Nanobody variants against a DUF2528 family protein

The target is a DUF2528 family protein from Enterobacteriaceae.

Target sequence: MADIKTYEIDYDLKASVTIEIDYDIVSEAYLHELNNFWTNANWRVKRDGGVLNAVLKMLAREIMYIQFMAGYTVDGLIKQFDWDSGNGQEGWPPMDGSHGIKIIDTEDLELDTDDMTIKQID

Starting nanobody, numbered sequentially along the chain: QLQLVESGGGLVQAGGSMRLSCAASGFISGYTMGWHRQAPGKQRELVAKIFYDITDYDDSVKGRFTISRDNTKNTVYLQMNSLKVEDTAVYYCAALKFGSGGLTTYWGQGTQVTVSS

Predicted structure:
Amino acid sequence: MADIKTYEIDYDLKASVTIEIDYDIVSEAYLHELNNFWTNANWRVKRDGGVLNAVLKMLAREIMYIQFMAGYTVDGLIKQFDWDSGNGQEGWPPMDGSHGIKIIDTEDLELDTDDMTIKQID
Amino acid sequence: QLQLVESGGGLVQAGGSMRLSCAASGFISGYTMGWHRQAPGKQRELVAKIFYDITDYDDSVKGRFTISRDNTKNTVYLQMNSLKVEDTAVYYCAALKFGSGGLTTYWGQGTQVTVSS
Repeated sequence: MADIKTYEIDYDLKASVTIEIDYDIVSEAYLHELNNFWTNANWRVKRDGGVLNAVLKMLAREIMYIQFMAGYTVDGLIKQFDWDSGNGQEGWPPMDGSHGIKIIDTEDLELDTDDMTIKQID
Repeated sequence: QLQLVESGGGLVQAGGSMRLSCAASGFISGYTMGWHRQAPGKQRELVAKIFYDITDYDDSVKGRFTISRDNTKNTVYLQMNSLKVEDTAVYYCAALKFGSGGLTTYWGQGTQVTVSS
């Protein structure tokens, strides 16, 4: 039986990413490899309460940037991590589940002009 | 099957400088090259990386360490200046490449750097 867990990474109730991790594929050592691809890895582990949380927050931030810039669906986001199609994101494996990490869902950040106010400051 | 061999480590006084070299057995131009270090009882940590001409540094070494590469010699360097006792560690060269097969990582054997007060 696969050891699959699902995580929702929420950004202040304004956006979210849902990630599925298959622990039959993803080891703690692999999580440290992903985290150590970027500088300040030990600081992130301490700040976020562990390497899983550090990796999930970095991944969610990357996904949110990609989504905000282009408005991708979940399938479109997965394709942006697809190295075989010529895409791929530096530091990240495919996100279709083949390497144990899968994007399941997102709630997009929406910028609503009704929530904007204008103040002249000169 | 890229092989990496570090050299240049040793004993140095605090405030001193040292240059590490990492010779690769093949082309490095498509890899992210990095220097990691591991002090006794601690987790291995990335201190510097270079991808093409883009570099990044751990905050603990920023301004003191410089990573560089010479693709014609398949060699990566780490210039370490203003060394501190807390820089004492085994330093490992790494070559990293992402692809459809996931992350591929090649490690060197490590070279000891000891900074004395």

All structures and outcomes here are computational predictions, not measurements.

The first trial puts arginine in place of Gly99, a residue in the binder's CDR3 loop that only grazes target Trp83 and Pro94. In the prediction, the change appears to compromise binding. The variant has no reliable pose, so the cause is unclear, though a long, charged side chain may be ill suited to these nonpolar neighbours. The starting sequence remains the working design.

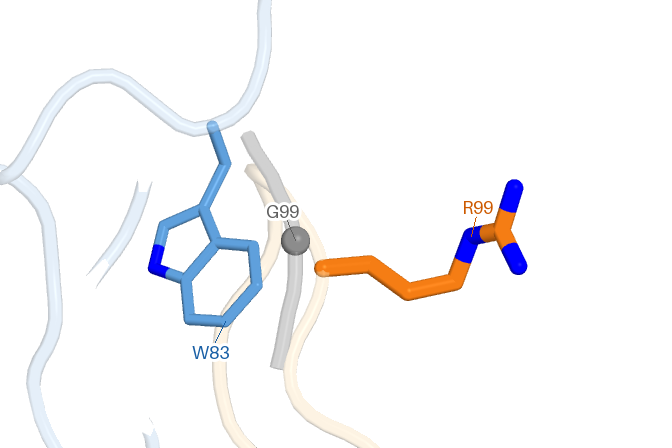
Arginine in place of binder Gly99 near target Trp83, with the old residue in gray, the new one in orange and the target's in blue. Here and below, any dashes link polar atoms that lie close in one sampled model; the discussion ignores those that don't recur across predictions.

The next trial has glutamine in place of Asp58 in CDR2 and histidine in place of Leu103 in CDR3. Asp58 rests against target Asn40 and hydrogen bonds to its backbone, while Leu103 lies against target Glu33. Predicted binding after these changes is weaker. The complex cannot be modelled with confidence, and neither change can be blamed separately.

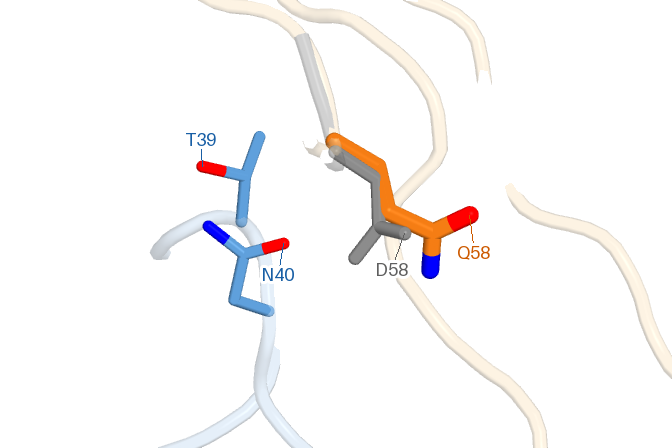
Glutamine in place of binder Asp58, with target Thr39 and Asn40.

Histidine goes in place of Gly102, whose backbone forms a hydrogen bond from CDR3 to target His99. The model indicates impaired binding to the target. No dependable contacts emerge. Glycine permits tight turns and close approaches, so a side chain here may distort the loop or crowd the target.

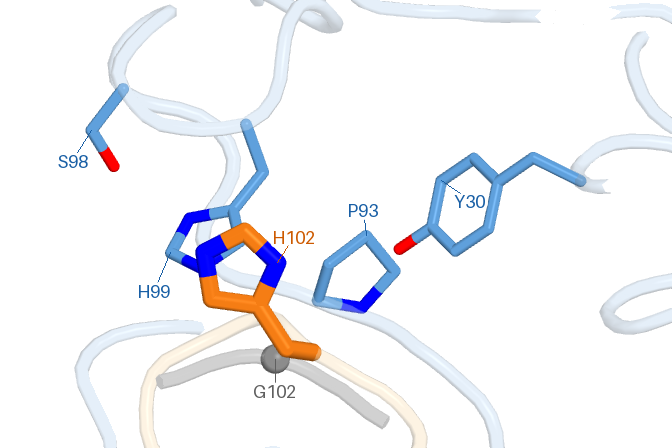
Histidine in place of binder Gly102, overlaid on the working design's pose, with target Tyr30, Pro93, Ser98 and His99.

Alanine in place of Gly99 comes with isoleucine in place of Leu103, altering the light touch on target Trp83 and Pro94 and the contact with target Glu33. The prediction is a likely poorer binder than the working design. Its placement is uncertain. Both changes narrow the backbone's options and might reshape CDR3, but their effects cannot be separated.

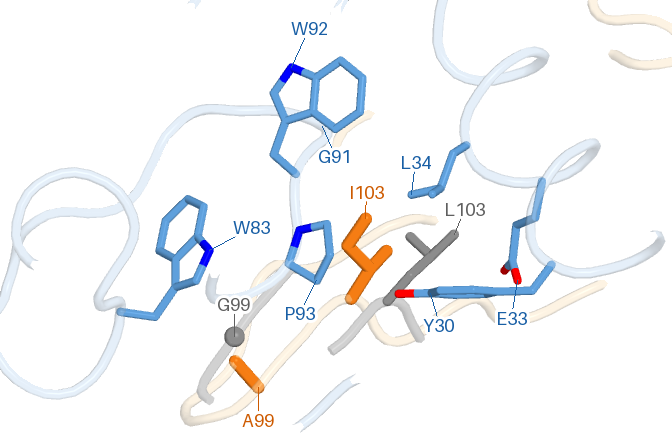
Isoleucine in place of binder Leu103 and alanine in place of Gly99, with target residues including Glu33, Leu34 and Trp83.

Tyrosine in place of Asp58 and phenylalanine in place of Leu103 bring aromatic rings to the positions touching target Asn40 and Glu33, respectively. As modelled, the pair appears to compromise binding. Without a trustworthy pose, there is no telling which ring is responsible.

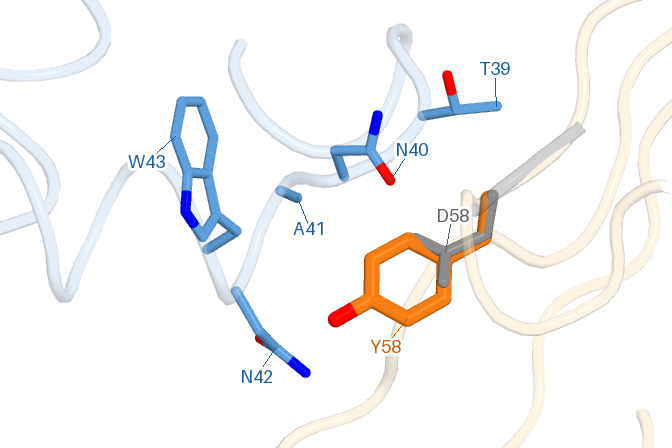
Tyrosine in place of binder Asp58, overlaid on the working design's pose, with target Thr39 through Trp43.

Aspartate goes in place of Phe98, and asparagine in place of Gly102. Phe98 reaches from CDR3 into a pocket formed by target Leu34, Phe37, Trp83, Gly91, Trp92 and Pro93, while the Gly102 backbone bonds to target His99. Computed binding is weaker, with no settled pose. Burying a carboxylate in a largely nonpolar pocket is probably costly, although losing the glycine may also contribute.

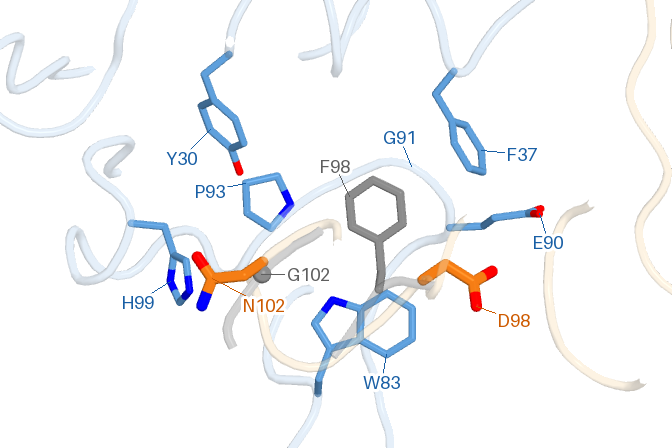
Aspartate in place of binder Phe98 and asparagine in place of Gly102, overlaid on the working design's pose near target Phe37, Trp83, Pro93 and His99.

Histidine in place of Asp58 replaces the acid that touches target Asn40 and bonds to its backbone. The model indicates improved binding, and the change enters the working design. His58 still touches Asn40 but lacks the hydrogen bond. Elsewhere, binder Lys49 gains a salt bridge to target Glu90 and contact with Phe37, and binder Asp56 gains a hydrogen bond to the target's Thr39 backbone. Hydrogen bonds from binder Glu45, Leu46 and Gly101 to target Asn42, Asn36 and His99, respectively, disappear. The benefit may come from the interface settling differently around CDR2.

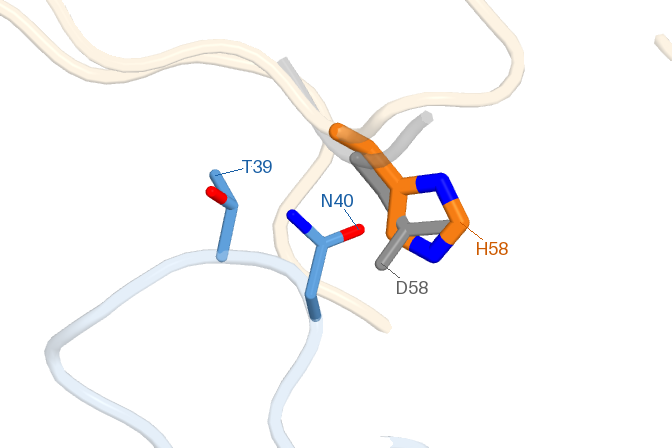
Histidine in place of binder Asp58, with target Thr39 and Asn40.

Tryptophan in place of Phe98 enlarges the ring sitting among target Leu34, Phe37, Trp83 and Gly91 through Pro93. The prediction is a likely better binder than the working design, and the change is kept. Trp98 retains all those neighbours and also reaches target Glu90. Binder Asp59 adds a hydrogen bond to target Asn40, and binder Leu103 now meets target Phe37. The broader indole ring probably fills the pocket more completely.

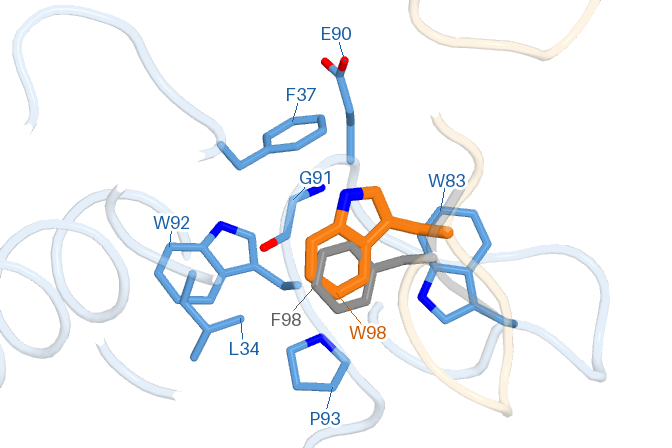
Tryptophan in place of binder Phe98, with target Leu34, Phe37, Trp83 and Glu90 through Pro93.

Arginine goes in place of Gly102, which now only brushes target His99. In the prediction, this appears to compromise binding severely. No credible pose remains. As with histidine here, the result suggests that glycine matters for its small size or backbone freedom, even when it makes little contact.

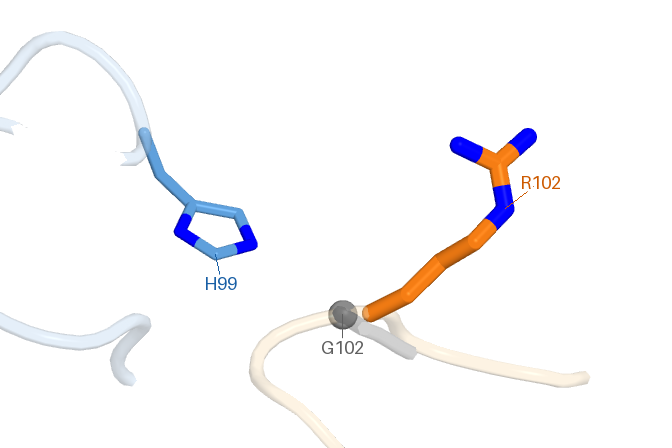
Arginine in place of binder Gly102, with target His99.

Tyrosine in place of Trp98 puts a smaller, hydroxyl-bearing ring where the indole touches target Leu34, Phe37, Trp83 and Glu90 through Pro93. Predicted binding after the change is weaker. Tyr98 keeps contact with Leu34, Gly91, Trp92 and Pro93 but loses Phe37, Trp83 and Glu90. Being aromatic is apparently only part of the requirement, and the ring also needs to span the pocket.

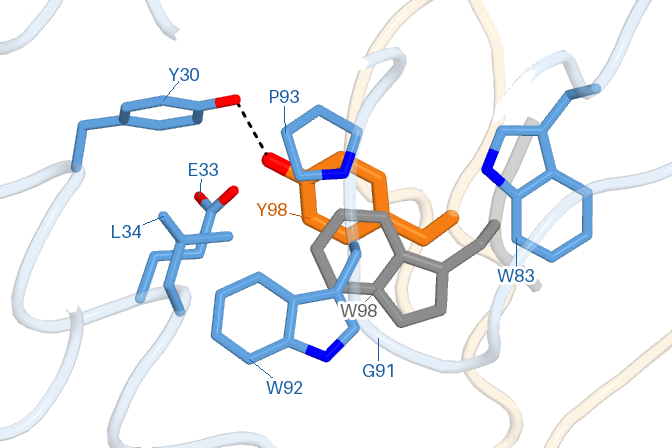
Tyrosine in place of binder Trp98, with target residues including Leu34, Trp83, Trp92 and Pro93.

Isoleucine in place of Trp98 is paired with glutamine in place of Gly102, changing both the pocket's occupant and the glycine next to target His99. The model indicates greatly impaired binding and gives no reliable arrangement. Isoleucine may be too small for the pocket and glutamine may disturb the loop, but the trial isolates neither effect.

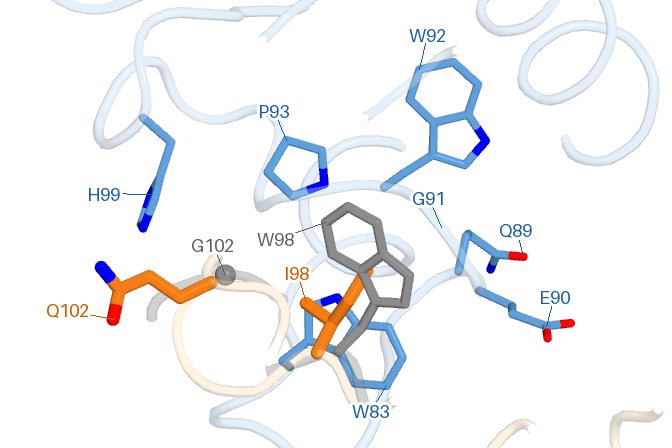
Isoleucine in place of binder Trp98 and glutamine in place of Gly102, with target Trp83, Gln89 through Pro93, and His99.

Aspartate goes in place of His58, and phenylalanine in place of Leu103. In the working design, His58 lies against target Thr39 and Asn40, and Leu103 against target Glu33 and Phe37. The variant is expected to be a far poorer binder. Its contacts cannot be assigned with confidence. Restoring aspartate presumably gives up histidine's benefit, and the rigid phenyl ring may add to the cost.

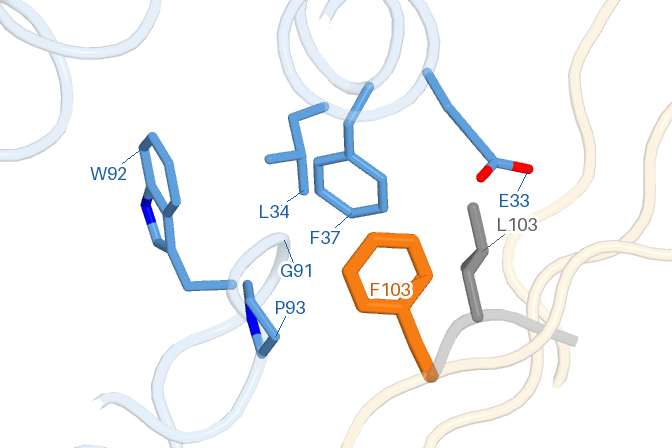
Phenylalanine in place of binder Leu103, with target residues including Glu33, Leu34 and Phe37.

Histidine goes in place of binder Gly99, which still makes only glancing contact with target Trp83 and Pro94. As modelled, the change appears to be neutral, and the working design keeps glycine. The new side chain just skims Trp83. The position seems able to accommodate a ring in this design, but offers it little to hold on to.

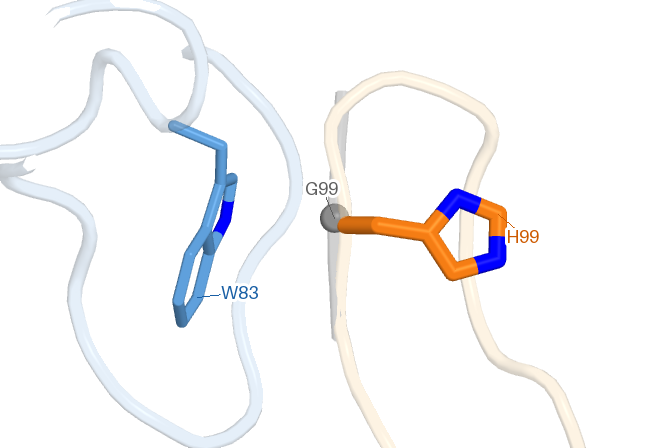
Histidine in place of binder Gly99, with target Trp83.

Tyrosine in place of Phe51 in CDR2 comes with arginine in place of Leu96 in CDR3. Phe51 touches target Glu90, and Leu96 touches target Phe37. Predicted binding after these changes is stronger, and both join the working design. Tyr51 stays against Glu90, while Arg96 keeps the Phe37 contact and adds a hydrogen bond to that residue's backbone. Binder Trp98 also gains a hydrogen bond to the backbone of target Gly91. Arginine can pack with its aliphatic stem and donate hydrogen bonds from its tip, which may help here, but the gain belongs to the pair.

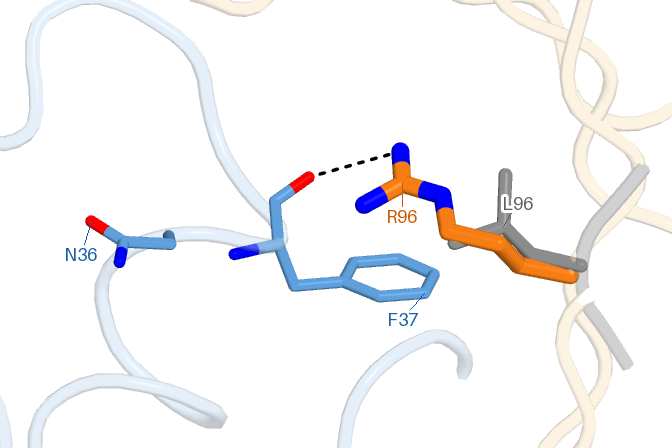
Arginine in place of binder Leu96, with target Asn36 and Phe37.

Phenylalanine goes in place of Asp56, a CDR2 residue that sits against target Thr39 and hydrogen bonds to both its side chain and its backbone. The model indicates severely impaired binding. There is no dependable pose to inspect, but a phenyl ring cannot make those hydrogen bonds, and their loss is a plausible cause.

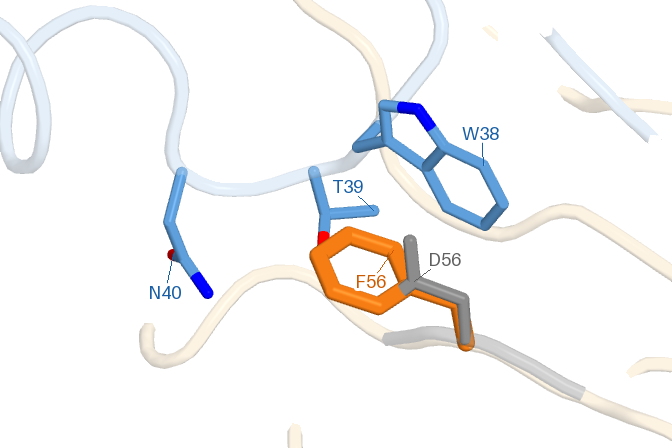
Phenylalanine in place of binder Asp56, overlaid on the working design's pose, with target Trp38, Thr39 and Asn40.

Histidine in place of Asp56 offers target Thr39 a polar ring instead of its carboxylate partner. The prediction is a far poorer binder than the working design. Placement is again uncertain. Histidine can form hydrogen bonds, so the site probably depends on aspartate's compact shape or charge as well as its polarity.

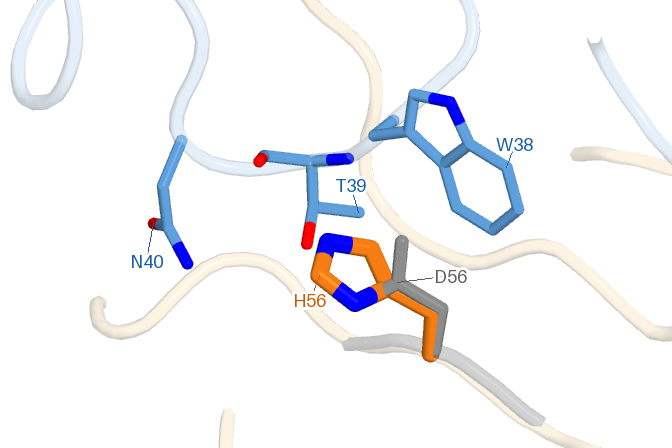
Histidine in place of binder Asp56, overlaid on the working design's pose, with target Trp38, Thr39 and Asn40.

Tyrosine in place of Asp56 exchanges the same partner of target Thr39 for a phenol. In the prediction, this appears to compromise binding heavily, and no convincing complex forms. The hydroxyl probably sits too far from the binder's backbone to reproduce aspartate's bonds.

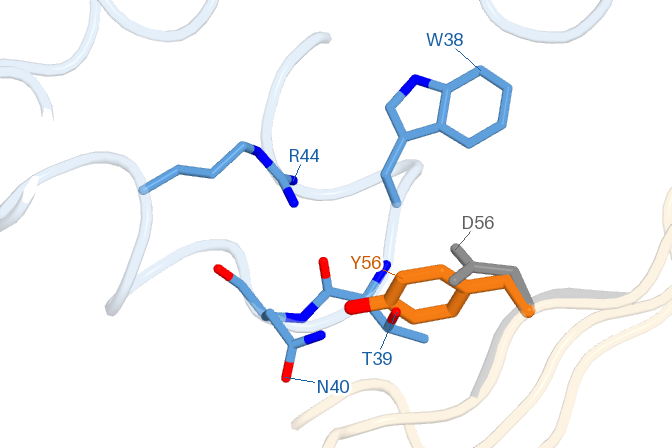
Tyrosine in place of binder Asp56, overlaid on the working design's pose, with target Trp38, Thr39, Asn40 and Arg44.

Aspartate goes in place of His58, this time alone, removing the ring that rests on target Thr39 and Asn40. Computed binding after the change is weaker. Asp58 touches only Thr39, and binder Asp59 loses its packing against Asn40, so histidine may help seat this stretch against the target loop. The drop is smaller than when phenylalanine at binder position 103 accompanies it, hinting at a separate cost for that ring, although the working designs differ.

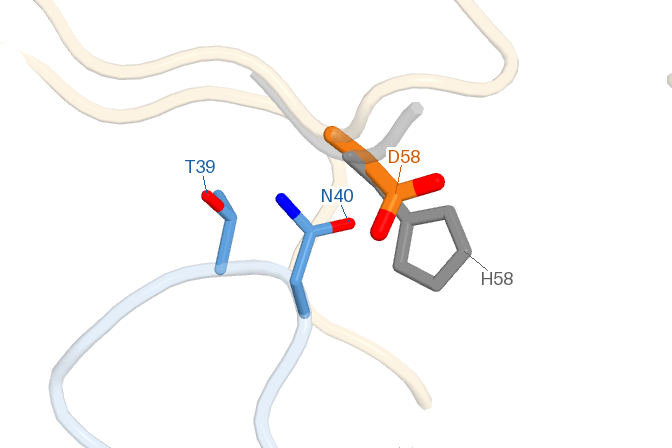
Aspartate in place of binder His58, with target Thr39 and Asn40.

The best design overall has tyrosine in place of Phe51, histidine in place of Asp58, arginine in place of Leu96 and tryptophan in place of Phe98. It ranks far above the start in predicted binding, and its interface is modelled with moderate confidence.

Final sequence: QLQLVESGGGLVQAGGSMRLSCAASGFISGYTMGWHRQAPGKQRELVAKIYYDITDYHDSVKGRFTISRDNTKNTVYLQMNSLKVEDTAVYYCAARKWGSGGLTTYWGQGTQVTVSS

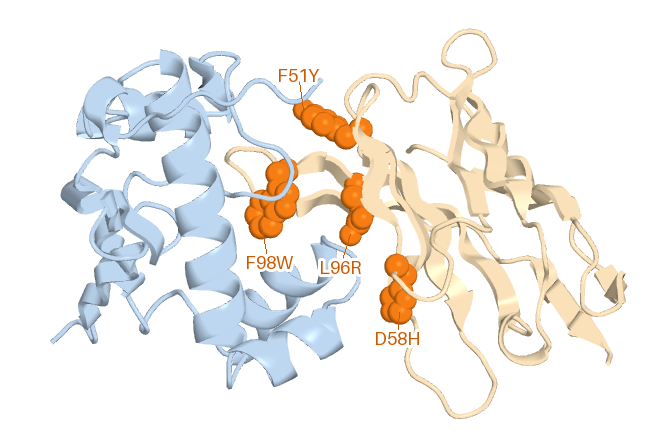
The whole final complex, with the target in pale blue, the binder in pale orange and the side chains that differ from the start as orange spheres.

Against this target, the predictions favor a binder with a nonpolar anchor in CDR3 and a polar one in CDR2. Binder position 98 needs a large aromatic side chain for the pocket around target Leu34, Phe37, Trp83 and Gly91 through Pro93, where tryptophan outranks phenylalanine and tyrosine. At the target's Thr39 and Asn40 loop, the preference is for a short hydrogen bond acceptor, aspartate, at binder position 56 and histidine at 58, with binder Asp59 bonding alongside.

Binder Tyr51 and Arg96 are favored as a pair, facing target Glu90 and Phe37. The final model also links binder Thr32 and Lys49 to target Glu90, and binder Ser100 to target Asp84 and His99, though no trial varies these residues.

The predictions argue against rings at binder position 56, smaller side chains at 98, aspartate at 58 and replacement of Gly102. Leucine is the safer choice at 103, although its alternatives are only tested alongside other changes. Binder position 99 tolerates histidine without benefit, while arginine there weakens the starting design's predicted binding.